A loop cysteine with an arginine beside it was the most distinctive residue of the site on the target, a beta/gamma crystallin from Bosea. The site also held a second cysteine, several aromatic side chains and a loop near the start of the chain.

Target sequence: MIKAIYALMLLLAGAQLAQAQFVQPRLNVNAGKATPIRSFFNCQTDAIQAVSGTASHGSISTRQVTQYRCGNRTQRAVVADYTRHPGYRGPDEAFIYWGGNAQIRVHLNVQ

The starting design was a 64-residue minibinder with three helices.

Starting sequence: MYEIVRRVFLEFLALKGGKLPDEFGEPDYQEFKRFFRQKEPGVKISDDVLRDHYEQVLQELAAQ

Predicted complex (target, then binder):
């Protein structure tokens, strides 16, 4: 049992080491509404990737939008939105996944 | 344009030991932008468009 837990922790650590470690600047988010925290887009192909995420004290939802990106006024993108759990204030951490294997970590300050 | 930014970013990364750093923030982008402007002084690209391509390069490298 202890060896299985250790092996699982090593696998999780290895997976995070194999993924790019992006840490965005801490974002201040207001309680009470979904807050956009990151956009995902492809300047070359205008393709949309599947995006999902988790947060420790909130939830991540997504929406498909058009934005002015890459010099393109109608660049297709997916926006990840954060919504806190009711009543939560303070630091939070979100993980956003896209393209199957990629992940970033986002630090949040829920005000 | 993306291929140029990707090539220059990989050169930048090689100077830093070839590994993606543990954290990326505004200072890292500003360092890359200075390197890009020095490396490719003839490439006409706005700061905003350069940032968008930089973000995509990071996304794609993270997916590998």
């Amino acid at each position: 049992m202890i060896k299985a837990i250790y092996a699982l922790m090593l696998l999780l650590a290895g997976a995070q080491l194999a993924q790019a470690q992006f840490v965005q600047p801490r974002l201040n988010v207001n309680a009470g509404k979904a807050t956009p925290i990151r956009s995902f887009f492809n300047c070359q192909t205008d393709a949309i990737q599947a995006v999902s995420g988790t947060a420790s004290h909130g939830s991540i939802s997504t929406r498909q939008v058009t934005q002015y990106r890459c010099g393109n006024r109608t660049q297709r993108a997916v926006v990840a939105d954060y919504t806190r759990h009711p009543g939560y204030r303070g630091p939070d951490e979100a993980f956003i996944y896209w393209g199957g294997n990629a992940q970033i970590r986002v630090h949040l300050n829920v005000q | 344009m993306y291929e140029i930014v990707r090539r220059v970013f990989l050169e930048f990364l090689a100077l830093k030991g070839g590994k993606l750093p543990d954290e990326f923030g505004e200072p890292d982008y500003q360092e890359f932008k200075r390197f890009f402007r020095q490396k490719e002084p003839g490439v006409k690209i706005s700061d905003d468009v350069l940032r968008d391509h930089y973000e995509q390069v990071l996304q794609e490298l993270a997916a590998q």

All structures were computed, and the consequence of each swap was judged from a model's rating of the predicted interface, not from measurement. Each design was made from the best one so far, called the template. Swapped residues always belonged to the binder.

## Design 1: Glu3 and Leu20

Histidine was put in place of Glu3, which hydrogen-bonded from the first helix to target Gln44, and serine in place of Leu20, a loop residue that grazed target Ala20. The pair was predicted to be neutral and was not kept. His3 hardly reached Gln44, and Ser20 had no stable partner. The binder shifted, and new contacts with target Gln24, Trp98 and Ile104 may have offset losses at Phe22 and Val23.

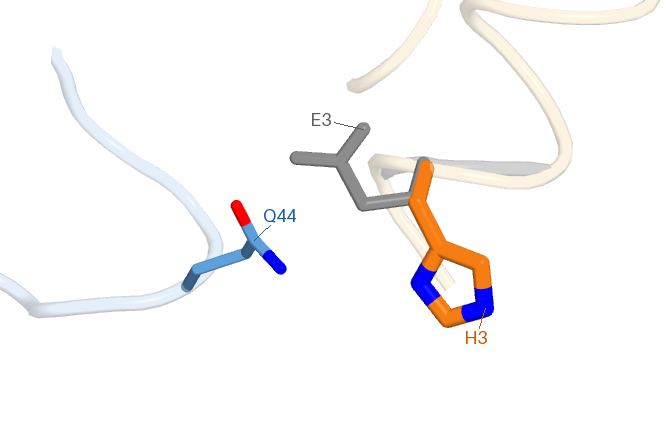
Histidine in place of Glu3 near target Gln44, with the old side chain gray, the new one orange and the target blue. These views use one predicted model apiece and draw its polar contacts as dashes; only those that persist from model to model count as bonds in the text.

## Design 2: Glu3 and Leu20 again

The same positions, facing target Gln44 and Ala20, received aspartate in place of Glu3 and phenylalanine in place of Leu20. This design came out level in the prediction, leaving the template unchanged. The shorter Asp3 lost the hydrogen bond while Phe20 rested against target Phe22, so the effects may have cancelled.

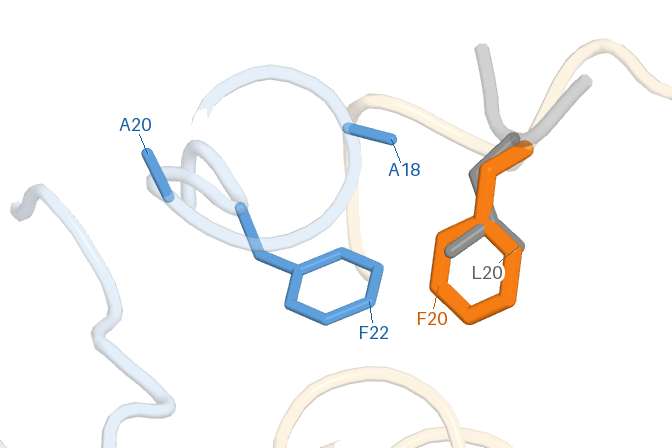
Phenylalanine in place of Leu20, with target Ala18, Ala20 and Phe22.

## Design 3: Gln59

Alanine was tried in place of Gln59, which lay in the third helix against target Phe40 and Trp98. The swap was predicted to impair binding and was dropped. No reliable binding arrangement emerged. A methyl group was probably too short to cover the aromatic surface that glutamine had reached.

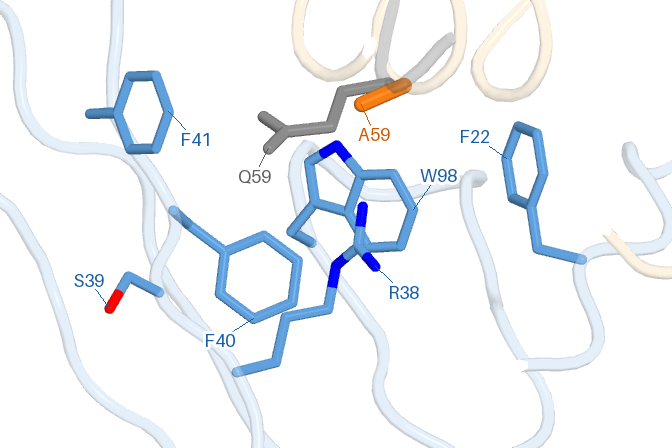
Alanine in place of Gln59, overlaid on the template's pose near target Phe40, Phe41 and Trp98.

## Design 4: Gly25

Leucine went in place of Gly25, a loop residue in faint contact with target Pro25. The calculation favored neither version, so glycine stayed. Leu25 settled against the proline, and the repositioned binder gained contacts with target Ser39 and Phe41. Losses at target Phe22 and Val23 apparently balanced those gains.

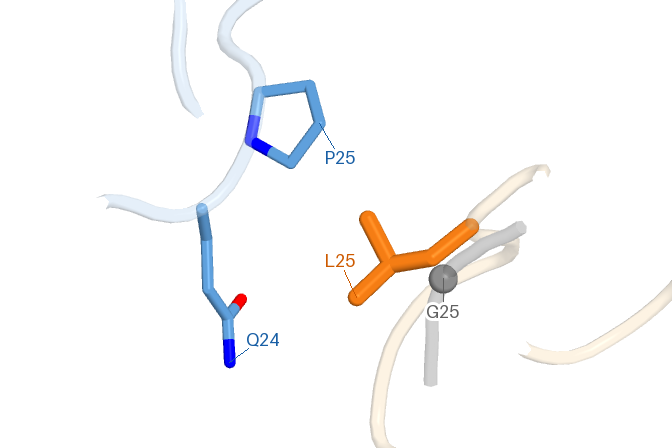
Leucine in place of Gly25, beside target Gln24 and Pro25.

## Design 5: Tyr2 and Val49

This design carried phenylalanine in place of Tyr2, which touched target Gln44 from the first helix, and methionine in place of Val49, which touched target Cys70 from the third. The swaps were predicted to be harmless but offered no advantage and were not retained. Phe2 still met Gln44, suggesting that the hydroxyl was dispensable, while Met49 kept Cys70 and extended to target Gly71.

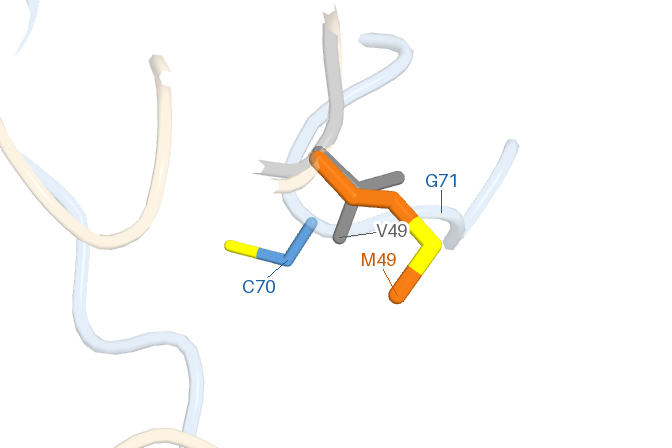
Methionine in place of Val49, with target Cys70 and Gly71.

## Design 6: Asp52 and Ala63

The third helix received leucine in place of Asp52 and asparagine in place of Ala63. Asp52 had lain against target Phe41, formed a salt bridge with Arg69 and hydrogen-bonded to the Cys70 backbone, whereas Ala63 only brushed target Asn101 and Ala102. The design was disfavored by the calculation and discarded. It could not be placed on the target with confidence. Leucine's inability to reproduce the carboxylate's polar bonds was the likelier cause, although neither swap was tested alone.

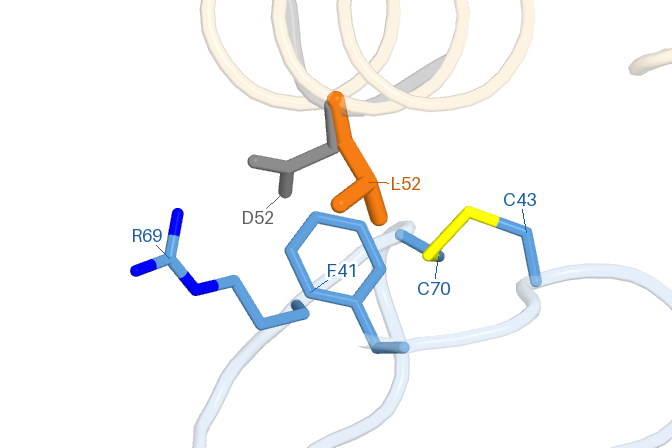
Leucine in place of Asp52, overlaid on the template's pose near target Phe41, Cys43, Arg69 and Cys70.

## Design 7: Phe24 and Glu60

Asparagine was put in place of Phe24, a loop residue resting on target Phe22, and glutamine in place of Glu60, which skimmed target Asn42 and Gln44 from the third helix. The design came out far ahead in the prediction and became the template.

In a shifted pose, Asn24 made a backbone hydrogen bond with target Gln24. Binder Glu26 bonded backbone to backbone with target Val23, lay against Pro25 and formed a salt bridge with Arg38. Gln60 remained peripheral. The loop's new polar bonds plausibly outweighed the packing lost at target Phe22, Val23 and Cys43, but the gain could not be assigned to either swap.

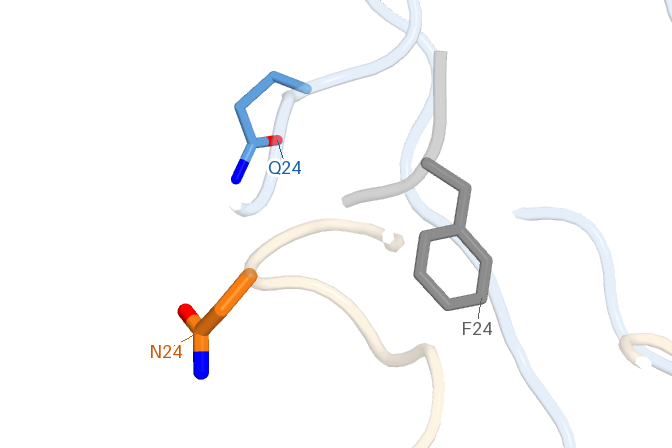
Asparagine in place of Phe24, beside target Gln24.

## Design 8: His53

Tyrosine went in place of His53, a third-helix residue that now touched target Cys70. The swap was predicted to improve binding and was carried forward. Tyr53 kept the same partner, and binder Gln64 gained a backbone hydrogen bond with target Asn101. The larger ring may have seated the helix better, though the local contacts offered little explanation.

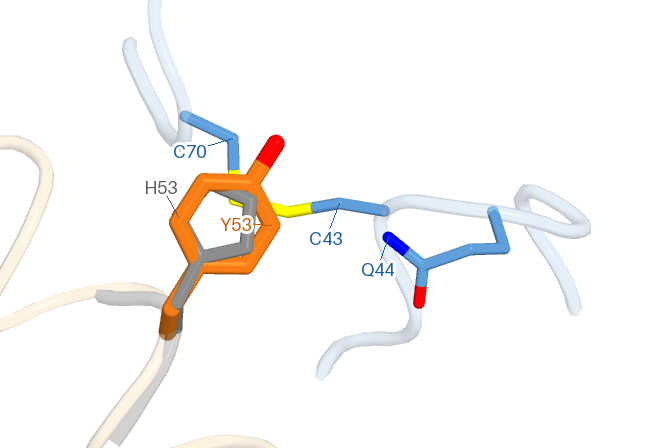
Tyrosine in place of His53, with target Cys43, Gln44 and Cys70.

## Design 9: Gln56

One helical turn further on, serine was put in place of Gln56, which hydrogen-bonded to target Asn42, Gln44 and the Cys43 backbone. The calculation favored this design, making it the new template. Ser56 fitted against target Phe41 and Cys43 and bonded to the backbone of both. Binder Glu3, Tyr53 and Gln60 gained contacts with target Gln44, Cys43 and Asn42, respectively. The short side chain probably let the helix sit closer while still satisfying the target's main chain.

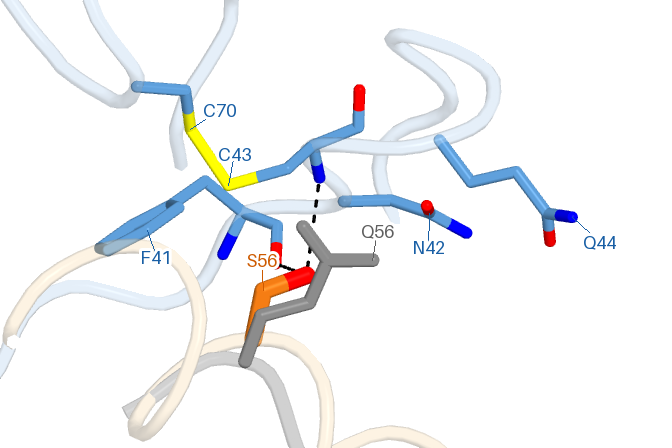
Serine in place of Gln56, among target Phe41, Asn42, Cys43 and Gln44.

## Design 10: Glu23 and Glu55

Arginine was introduced in place of both Glu23 and Glu55. In the loop, Glu23 had made a backbone hydrogen bond with target Arg105; in the third helix, Glu55 had formed a salt bridge with target Arg38 and touched Phe41. The pair was predicted to be deleterious and was rejected. Arg23 scarcely reached the target. Arg55 kept Phe41 and bonded to the target's Ser39 backbone, but lost the salt bridge and approached target Arg69. Positive charge seemed ill suited to this arginine-bearing surface, though each swap's share was unresolved.

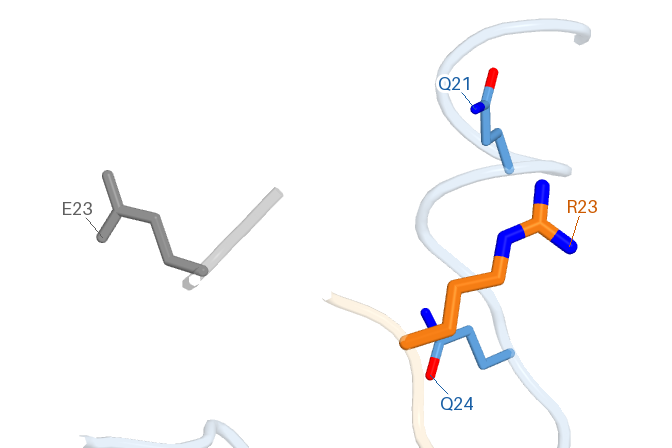
Arginine in place of Glu23, with target Gln21 and Gln24.

## Design 11: Ser56

Tryptophan was tried in place of Ser56, which bonded to the backbone of target Phe41 and Cys43. It came out behind in the prediction, and serine stayed. The indole spread across target Phe41 through Gln44 without making those bonds, and binder Glu3 and Gln59 also lost hydrogen bonds. As glutamine had suggested, a larger side chain here probably held the helix away.

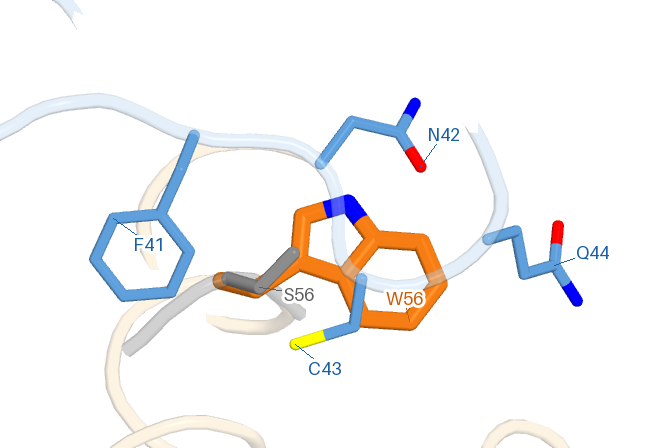
Tryptophan in place of Ser56, with target Phe41, Asn42, Cys43 and Gln44.

## Design 12: Gly25 again

Arginine went in place of Gly25, which now lightly touched target Phe22, Val23 and Gln24. The swap was predicted to be neutral and was not adopted. Arg25 leaned on Gln24 as the pose moved. The backbone bonds to target Val23 and Gln24 were lost, perhaps compensated by new hydrogen bonds from binder Asp22 to target Gln24 and from binder Asn24 to target Arg38.

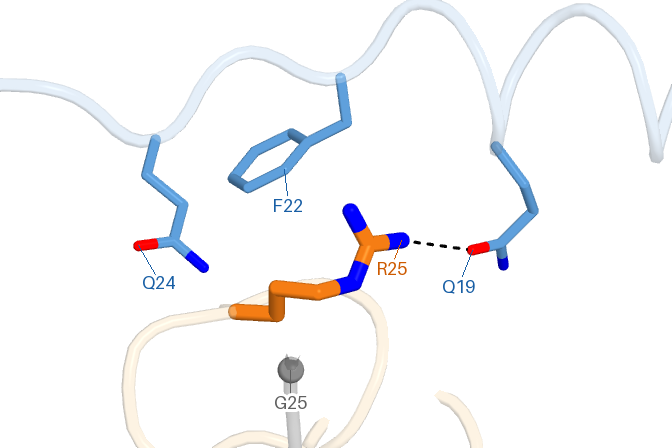
Arginine in place of Gly25, near target Gln19, Phe22 and Gln24.

## Design 13: Tyr53

Histidine was restored in place of Tyr53, which lay against target Cys43 and Cys70. The reversal was predicted to be harmless, and the template kept tyrosine. His53 reached both cysteines as well. Tyrosine's earlier advantage thus appeared to depend on context: with serine at binder position 56, either ring served.

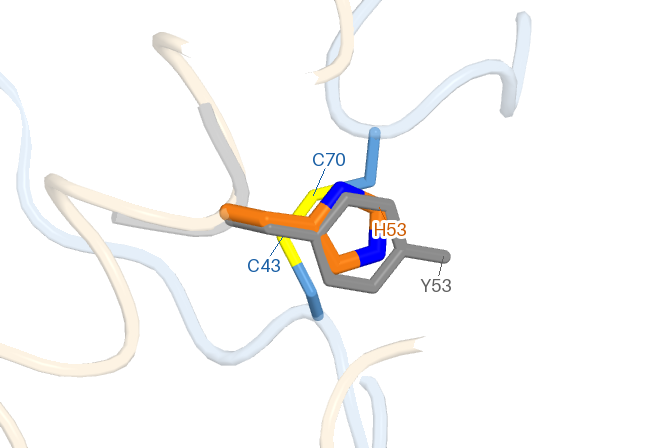
Histidine in place of Tyr53, with target Cys43 and Cys70.

## Design 14: Glu55

Glutamine was put in place of Glu55, the third-helix partner of target Arg38 and Phe41. This swap was disfavored by the calculation and set aside. Gln55 still touched Phe41 and bonded to the target's Ser39 backbone, but its salt bridge was gone. The binder shifted, with its Glu23 taking up Arg38 and its loop losing the backbone bonds to target Val23 and Gln24. Since the side chain hardly changed in size, charge was the likely difference.

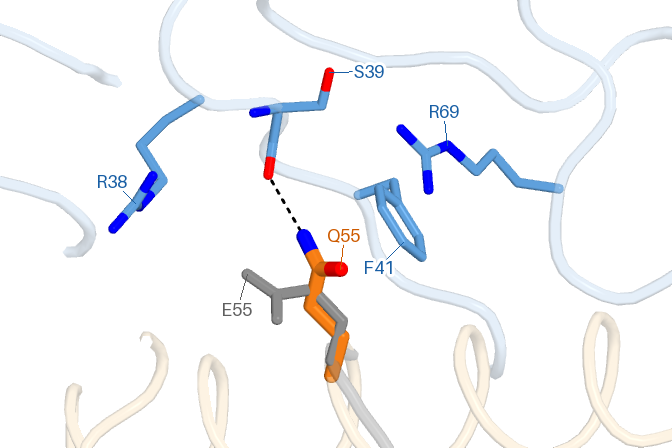
Glutamine in place of Glu55, among target Arg38, Ser39, Phe41 and Arg69.

## Design 15: Glu23

Tyrosine went in place of Glu23, the loop residue with a backbone hydrogen bond to target Arg105. The swap was predicted to be harmful and was not kept. Tyr23 nestled among target Phe22, Arg38, Trp98 and Ile104, but in the altered pose binder Lys19 left target Phe22, and binder Glu26 left target Val23 and Pro25. Accommodating the ring apparently cost the rest of the loop more than it contributed.

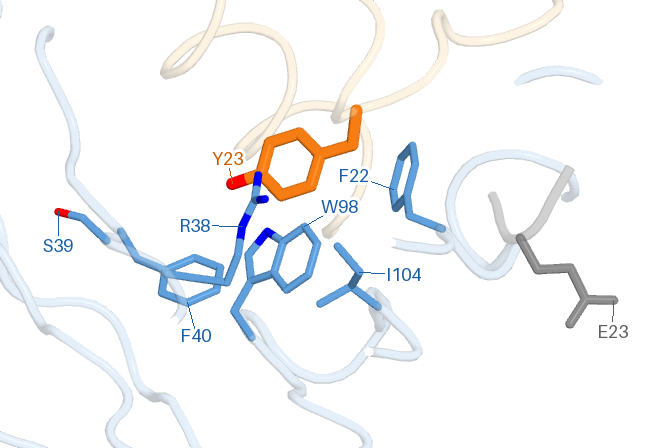
Tyrosine in place of Glu23, with target Phe22, Arg38, Trp98 and Ile104.

## Design 16: Pro21 and Tyr53

Valine was put in place of Pro21, a loop residue that grazed target Gln103, and threonine in place of Tyr53, which covered target Cys43 and Cys70. The design came out behind in the prediction and was dropped. Val21 made only glancing contacts, Thr53 hardly reached Cys70, and the displaced loop lost its backbone bonds to target Val23 and Gln24. Losing the proline's rigidity, the aromatic ring or both could have been responsible.

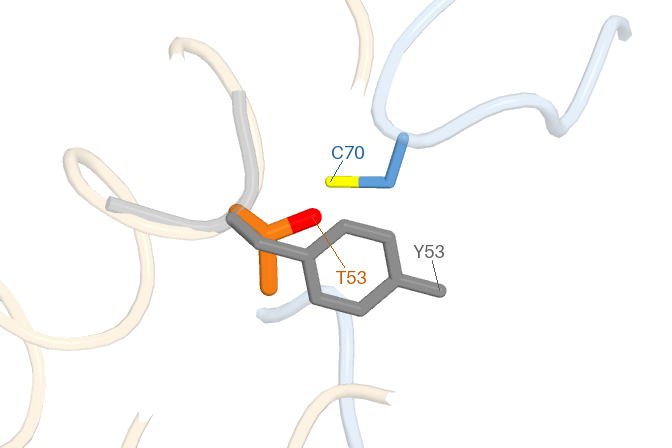
Threonine in place of Tyr53, beside target Cys70.

## What the predictions favored

Design 9 was the best overall and came out far ahead of the start in the prediction. It carried asparagine in place of Phe24, tyrosine in place of His53, serine in place of Gln56 and glutamine in place of Glu60, and its interface was modelled with confidence.

Final sequence: MYEIVRRVFLEFLALKGGKLPDENGEPDYQEFKRFFRQKEPGVKISDDVLRDYYESVLQQLAAQ

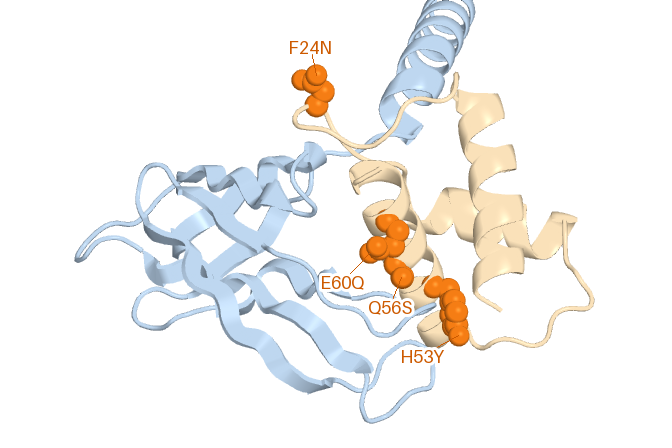
The final complex, with the target pale blue, the binder pale orange and the side chains that differ from the start as orange spheres.

The binder's third helix carried much of the interface. There the predictions favored acidic residues at 52 and 55, facing target Arg69 and Arg38; a ring at 53 against the cysteines; a small hydrogen-bonding residue at 56 against the target backbone; and a long side chain such as glutamine at 59, reaching target Phe40 and Trp98. In the binder's loop, they favored the arrangement that arrived with Asn24 and Gln60 together, in which Asn24 and Glu26 made backbone bonds to target Gln24 and Val23.

Binder positions 2, 3, 20, 25 and 49 tolerated the swaps tried without predicted benefit. The calculation disfavored bulk at 56, truncation at 59, loss of charge at 55 and tyrosine at 23. On the less direct evidence of paired swaps, it also argued against leucine at 52, arginines at 23 and 55, and valine at 21 with threonine at 53. Added packing was not favored where it came at the expense of backbone hydrogen bonds.